The nanobody covers a patch of helices and loops on a phospholipid/glycerol acyltransferase domain-containing protein from an unclassified Chloroflexota bacterium. All structures and effects here are computed by comparing modelled interfaces, and none has been measured.

Target sequence: MANVLVQGSREQALVESKPHRWALSFWARGFRRLARQQVVMRHVRRFCQPMELAGLEHLSQLPTPAIIIANHTSHFDVVIALSILPERLYSRVAVAAAADRFYTGKIKDRIKGAWHSLRYNTYPITRGGGRAALTHSEWLLEHDWSLLLFPEGKRSRTGELLPFHPGPAILALRQGVPVLPVHIEGASNILQPGTRWARPAAVRVKAGPPLAFDGNDSVQEAMAKMEAAMRALAQPQPVEVVESREPSLAGRR

Starting nanobody sequence: DVQLVESGGGLVQPGGSLRLSCAASGDTFLILAMGWYRQAPGKQRELVATIYISGRTKYADSVKGRFTISRDNAKNTVYLQMNSLRPEDTAVYYCNANSVGEDYTNTKYWGQGTLVTVSS

This is the structural model for those sequences.
Amino acid sequence: MANVLVQGSREQALVESKPHRWALSFWARGFRRLARQQVVMRHVRRFCQPMELAGLEHLSQLPTPAIIIANHTSHFDVVIALSILPERLYSRVAVAAAADRFYTGKIKDRIKGAWHSLRYNTYPITRGGGRAALTHSEWLLEHDWSLLLFPEGKRSRTGELLPFHPGPAILALRQGVPVLPVHIEGASNILQPGTRWARPAAVRVKAGPPLAFDGNDSVQEAMAKMEAAMRALAQPQPVEVVESREPSLAGRR
Amino acid sequence: DVQLVESGGGLVQPGGSLRLSCAASGDTFLILAMGWYRQAPGKQRELVATIYISGRTKYADSVKGRFTISRDNAKNTVYLQMNSLRPEDTAVYYCNANSVGEDYTNTKYWGQGTLVTVSS
């Protein structure tokens, strides 16, 4: 699998995925708010048992637009990450997705991509380096949308944190937005390789303090900060038990 | 490599206004952010304002509400509108660009500096 924010899906697929603007419409946002309970929270309540949360105050206080980065070990990571967001972040967040899966020129893939954009507000990214790989992400941030990104570029099969790609750092530095790290542990146990059905598993989610960068930071320094913050969240810490499967966790603020 | 050409400094009375310009030219993979720094006599160089390529801005607390940084993407030019100037704003003002090459190595570029004098 190619790097996140890099690697060529067809340039045409990126252009044809402009449907993500319709995914930002009032009607799509309204549908997505309803779908949060039917899809996102339902999956969390069913499969994240128990679910341990730490650091949610960092999300509540996060200035927007922002970049939220999460490690990636499971297909459920998107749903889990969306479930912990306060409503103000959830209502204006977009999720990066590989364009080669959903946003190709094939009609079947475009239909799947449109459905994902409606349900999760996903947007296509090209795999590969350079300015073109960042086009949609920068457009979203410039229009006050926050992003959910997976800086490893692919799911980790071992559960260990993979090296980060420079894209998230470049976005933060160019757009002048904070980066908030989220670490998800245990999600890979929900649907293990070789099984047909998802099953409940213990999940631990930790949100860290937002990282701020100024105009003097280098890409390498920003990447190192992001990796260090993510690794710090991966460390064991005192466990706080919360009832995070409730919609009220996201809505009661 | 990026070249920064500053203009617009000068002498102004307290309460007056000046507009600084910084035109960027040259070749680089990406410009991350541009901004203005200033250095008063006997002081260290300090950040005044940053504008990101996105158009987002940050200001030092001492200039918030009085200074406005802006950019013209078509001309690769950054402006600093300085209003309600005070004698403590007297300094050499430097344009700065933080850029990155294709190998993700950062290079910071500086202008020559332009003197702003606010005298009673």

Residues are numbered sequentially along each chain, with no antibody numbering scheme. The binder's CDR1 and CDR2 meet a target helix ending in Leu173, Arg174 and Gln175. CDR3 reaches Pro166 and Ile170, along with a target loop that runs from Phe213 into a helix at Val219. Each mutant is made from, and compared with, the incumbent, the best design so far.

## Mutant 1: L32Y

The binder's Leu32, in CDR1, rests against the target's Leu173 and Arg174. With tyrosine here, predicted affinity is far lower, and the complex cannot be modelled with confidence. A compact leucine suits these helix side chains, and the longer, rigid ring probably lacks room. Leu32 stays.

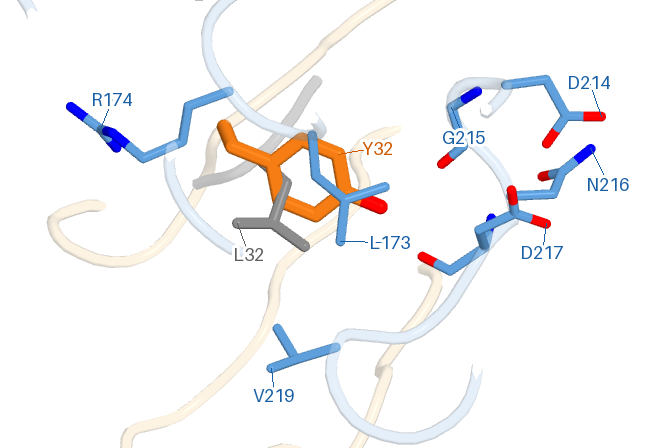
L32Y laid onto the earlier pose near Leu173, Arg174 and Gly215, with the old side chain gray, the new one orange and target residues blue. Throughout, dashed lines are the polar contacts of just the one model drawn; the text counts only contacts that most of the models share.

## Mutant 2: N106H

In CDR3, Asn106 lies against the target's Ser218 and hydrogen-bonds to the backbone of Val219. Histidine is predicted to diminish binding, so the incumbent stands. The ring still touches Ser218 but loses the hydrogen bond, and the binder's Asn98 loses its bond to the target's Asp217 backbone. A small amide seems better shaped to reach the main chain here.

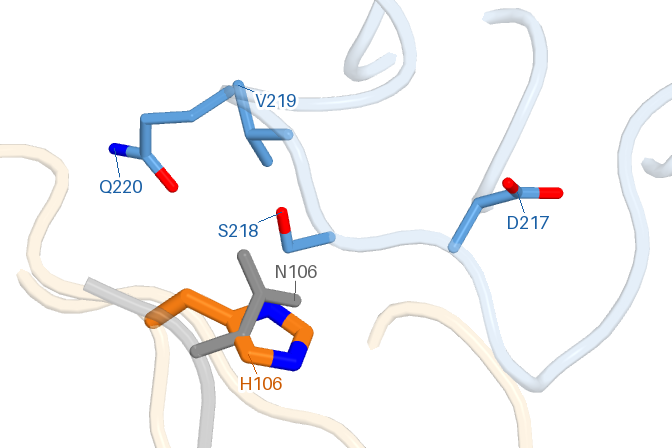
N106H beside target residues Asp217, Ser218 and Val219.

## Mutant 3: Y52R

Tyr52, in CDR2, covers the target from Leu173 to Gly176 and hydrogen-bonds to the Phe213 backbone. Arginine is predicted to be very harmful and is dropped. No reliable pose emerges, but a flexible, charged chain is plausibly a poor substitute for a flat ring across the end of this helix.

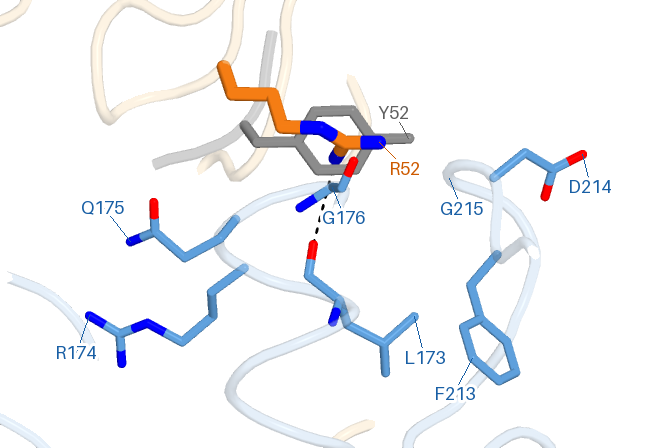
Y52R with target residues Leu173 to Gly176 and Phe213.

## Mutant 4: L30Q, R56Y and N98Y

The binder's Leu30 touches the target's Arg174. Arg56, in CDR2, forms a salt bridge with Asp144, bonds to the Leu141 backbone and contacts Pro65 and Val177. Asn98, in CDR3, bonds to the backbone of Gly215 and Asp217.

Predicted affinity decreases sharply, and none of the mutations is kept. The binder's placement becomes uncertain. Lost packing, lost charge or added bulk could each be responsible, and this mutant cannot separate them.

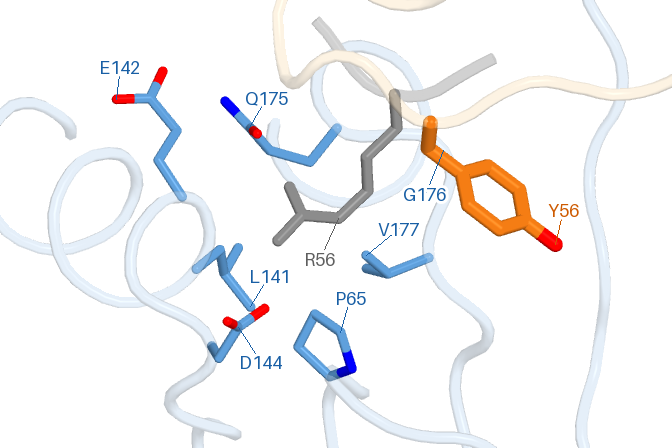
R56Y among target residues Pro65, Leu141, Asp144 and Val177.

## Mutant 5: N96Y

Asn96, at the base of CDR3, only grazes the target's Asn216. Tyrosine is predicted to boost binding, and this mutant becomes the incumbent. The new ring lies against the target's Gly215. Glycine leaves its backbone exposed, so the larger side chain probably fills space that asparagine leaves empty.

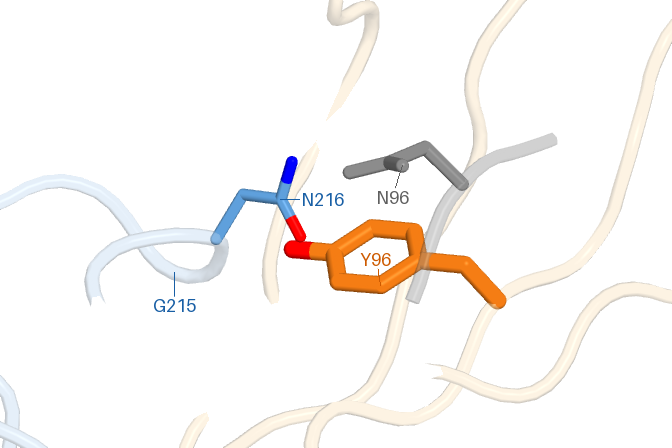
N96Y next to target residues Gly215 and Asn216.

## Mutant 6: G26L

Gly26, in CDR1, brushes the target's Asn3. Leucine is predicted to be harmless but brings no clear gain, and the incumbent is retained. The new side chain finds no lasting partner, as might be expected at the rim. Elsewhere, the binder's Tyr52 gains a bond to the target's Gly215 backbone while Tyr96 loses its contact there, with little net effect.

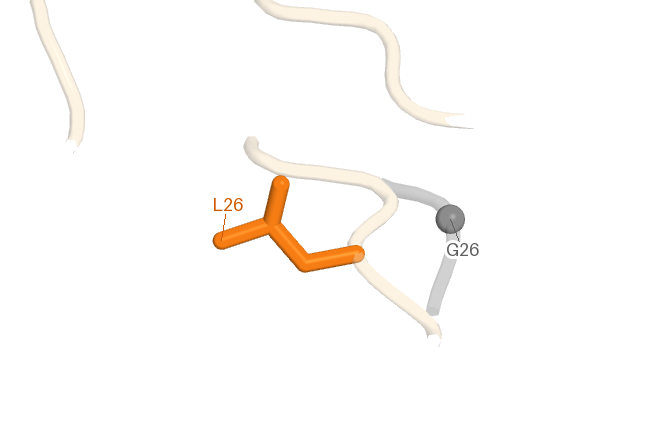
G26L, with no target residue close enough to be drawn.

## Mutant 7: Y52W, S54T and Y104W

Tyr52 spans the end of the target helix, and Ser54 touches Gln175 and bonds to its backbone. In CDR3, Tyr104 sits on the target's Pro166 and Ile170 and bonds to the Gly130 backbone.

Together these mutations are predicted to diminish binding greatly, and all are discarded. No trustworthy pose remains to inspect. Each keeps roughly the old chemistry while adding bulk, so crowding is a reasonable guess, though its location is unknown.

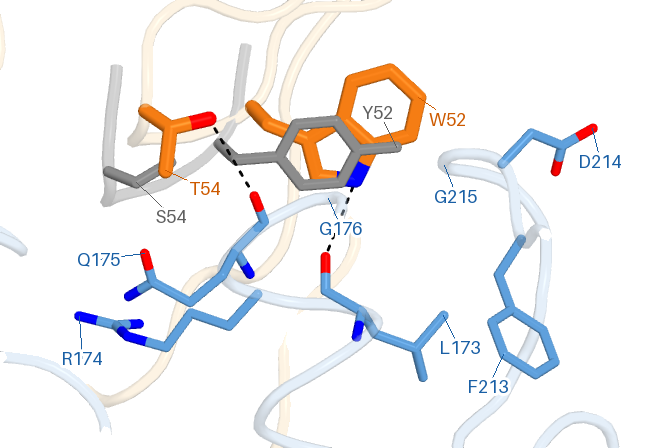
Y52W and S54T near target residues Arg174, Gln175, Gly176 and Phe213.

## Mutant 8: R56I

In the incumbent, Arg56 pairs with the target's Asp144, bonds to Gln175 and the Leu141 backbone, and leans on Pro65 and Val177. Predicted affinity is lower with isoleucine, so arginine remains. Isoleucine only skims Gln175, Gly176 and Val177. It likely lacks both the reach and the hydrogen-bond donors that this polar site needs.

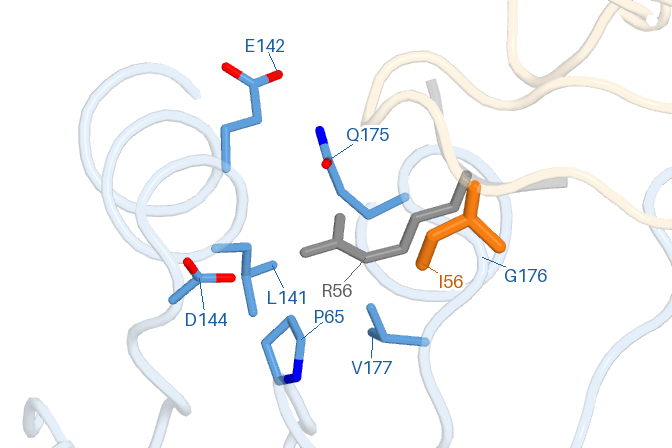
R56I with target residues Leu141, Asp144, Gln175 and Val177.

## Mutant 9: I53A

Ile53, in CDR2, contacts the target's Arg174, and their backbones share a hydrogen bond. Predicted affinity increases with alanine, which joins Tyr96 in the new incumbent. Ala53 keeps both interactions, so the branched side chain appears dispensable. Removing it may ease crowding, although the contacts do not explain the gain: the binder's Tyr52 and Lys58 actually lose contacts with the target's Leu173 and Phe213, respectively.

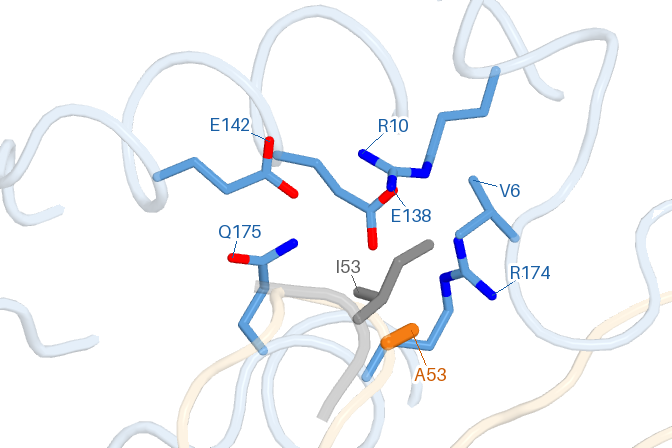
I53A near target residues Glu138, Glu142, Arg174 and Gln175.

## Mutant 10: N98Y

Asn98 hydrogen-bonds to the target backbone at Gly215 and Asp217. On its own, tyrosine is predicted to be severely harmful, leaving the incumbent in place. The model finds no convincing arrangement, probably because a large ring cannot reproduce the amide's close bonds to the loop. This mutation alone might have been enough to account for mutant 4.

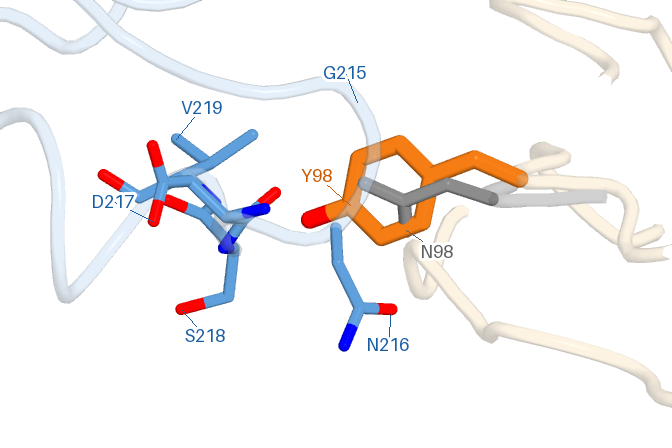
N98Y laid onto the earlier pose, beside target residues Gly215 to Val219.

## Mutant 11: F29W, K58I and Y96D

All three binder residues make only light contact in the incumbent: Phe29 with the target's Arg131, Lys58 with Phe213, and Tyr96 with Gly215 and Asn216. Predicted affinity is much lower, and the set is rejected.

Trp29 settles against Arg131 and bonds to it through its own backbone, Ile58 grazes Asp214, and Asp96 has no stable partner. The binder's Ala33 and Lys108 also lose interactions with the target loop. Trading the ring at 96 for a negative charge near an acidic loop is a plausible cause, but it is not isolated.

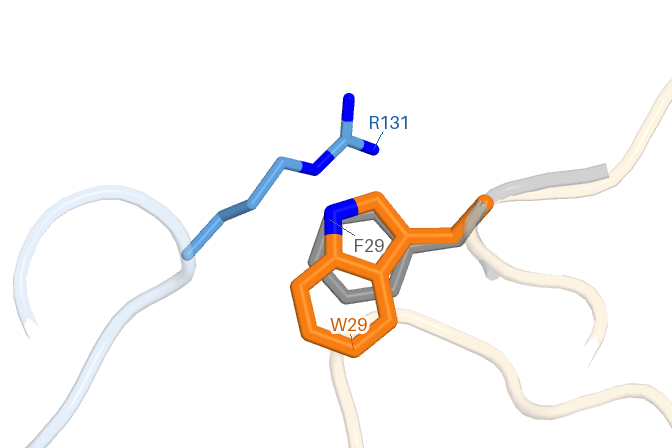
F29W beside the target's Arg131.

## Mutant 12: S54E

Ser54 now shares a backbone hydrogen bond with the target's Arg174, besides touching Gln175 and bonding to its backbone. Glutamate is predicted to diminish binding drastically and is not kept. The pose is too uncertain to read. Serine probably suits this close approach because it is small, and the target's nearby Glu142 may also repel an acid.

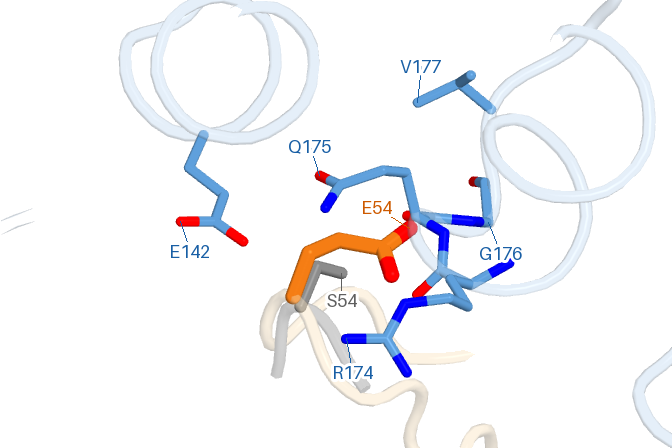
S54E laid onto the earlier pose, near target residues Glu142, Arg174 and Gln175.

## Mutant 13: Y52R, S54Y and V100T

Tyr52 covers the target's Gln175 and Gly176 and bonds to the Phe213 backbone. Ser54 holds the backbone of Arg174 and Gln175, and Val100, in CDR3, touches Val219. The combination is predicted to be strongly harmful, so the incumbent continues.

The binder shifts. Arg52 bonds to the Leu173 and Phe213 backbones, Tyr54 meets Glu138, Glu142 and Gln175, and Thr100 still touches Val219. However, position 54 loses its backbone bonds, and Arg56 loses bonds to Leu141 and Gln175. The new contacts seem a poor exchange, though no single mutation can be blamed.

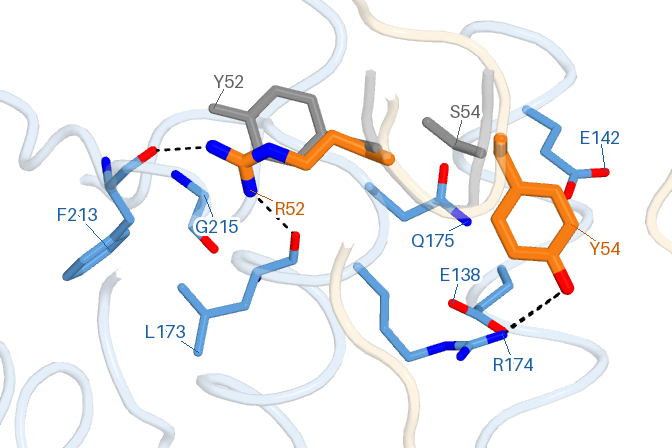
Y52R and S54Y among target residues Glu138, Glu142, Leu173, Gln175 and Phe213.

## Mutant 14: R56I, Y96Q and V100A

Arg56 bonds to the target's Leu141 and Gln175 and touches Val177. Tyr96 lightly meets Gly215 and Asn216, while Val100 rests on Val219. Predicted affinity decreases steeply, and nothing is carried forward.

The pose moves, leaving Ile56 and Gln96 without consistent contacts, although Ala100 still reaches Val219. R56I is already unfavorable alone, and giving up the ring at 96 may add to the cost.

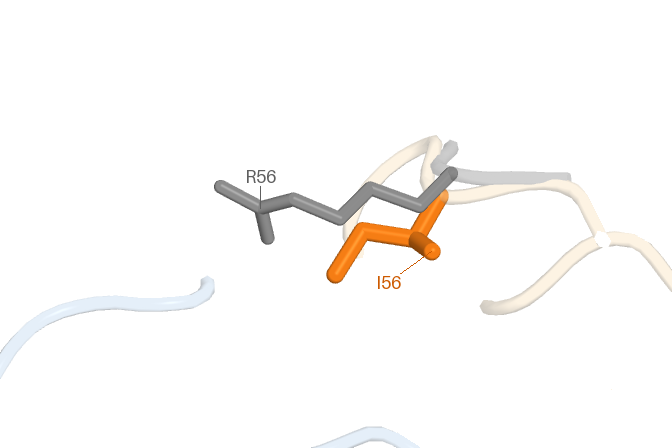
R56I with the old binder laid onto the new pose, and no target residue close enough to be drawn.

## Mutant 15: A33S, Y52F and K108F

The binder's Ala33 sits against the target's Gly215. Tyr52 covers Gln175 and Gly176 and bonds to the Phe213 backbone, while Lys108 touches and hydrogen-bonds to Asn216. These mutations are jointly predicted to be helpful, and all enter the incumbent.

Ser33 makes only slight contact with Gly215. Phe52 gives up the hydrogen bond but keeps its packing and adds Asp214, and Phe108 lies on Asn216 without bonding to it. The binder's Lys58 regains its bond to the Phe213 backbone, and Leu47 reaches Asp214. Better packing along the loop may outweigh the lost bonds, but the credit cannot be divided.

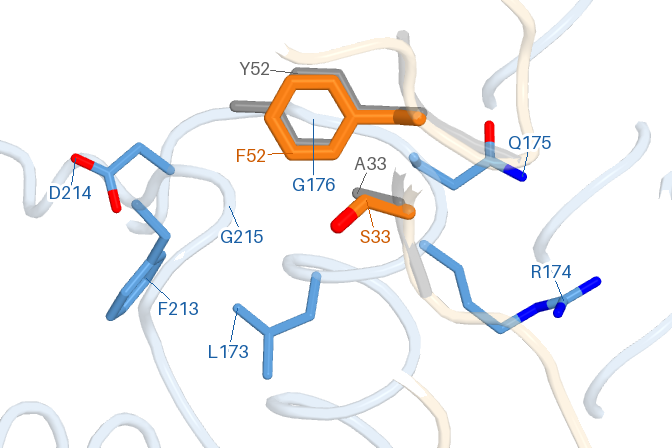
Y52F and A33S near target residues Gln175, Gly176, Asp214 and Gly215.

## What this target wants from a binder

The best design overall is mutant 15, which carries A33S, Y52F, I53A, N96Y and K108F. Its interface is modelled confidently, and its predicted affinity is far higher than that of the starting nanobody.

Final sequence: DVQLVESGGGLVQPGGSLRLSCAASGDTFLILSMGWYRQAPGKQRELVATIFASGRTKYADSVKGRFTISRDNAKNTVYLQMNSLRPEDTAVYYCYANSVGEDYTNTFYWGQGTLVTVSS

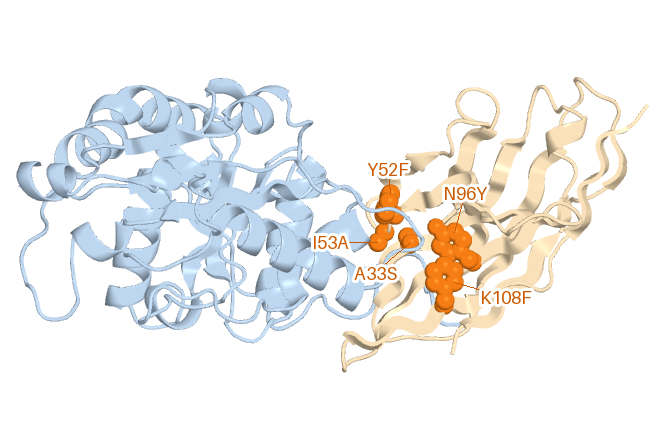
The final complex, with the target pale blue, the binder pale orange and side chains that differ from the start as orange spheres.

At the target helix ending in Gln175, the predictions favor a close fit: a compact hydrophobic residue at binder position 32, a phenyl-sized ring at 52, and small residues at 53 and 54 that preserve backbone bonds to Arg174. Position 56 favors arginine, whose long side chain reaches Leu141 and Gln175.

Along the target's Phe213 to Val219 stretch, they favor asparagines at binder positions 98 and 106 to bond with the backbone, and tyrosine at 96 against Gly215. Phenylalanine at 108 and serine at 33 are supported only as part of a combination.

The predictions argue against bulkier rings at 32, 98 and 106, arginine at 52, glutamate at 54 and a short hydrophobic residue at 56. Added bulk is favored where contact is loose, as at 96, but generally not where a side chain already fits closely or bonds to the target backbone.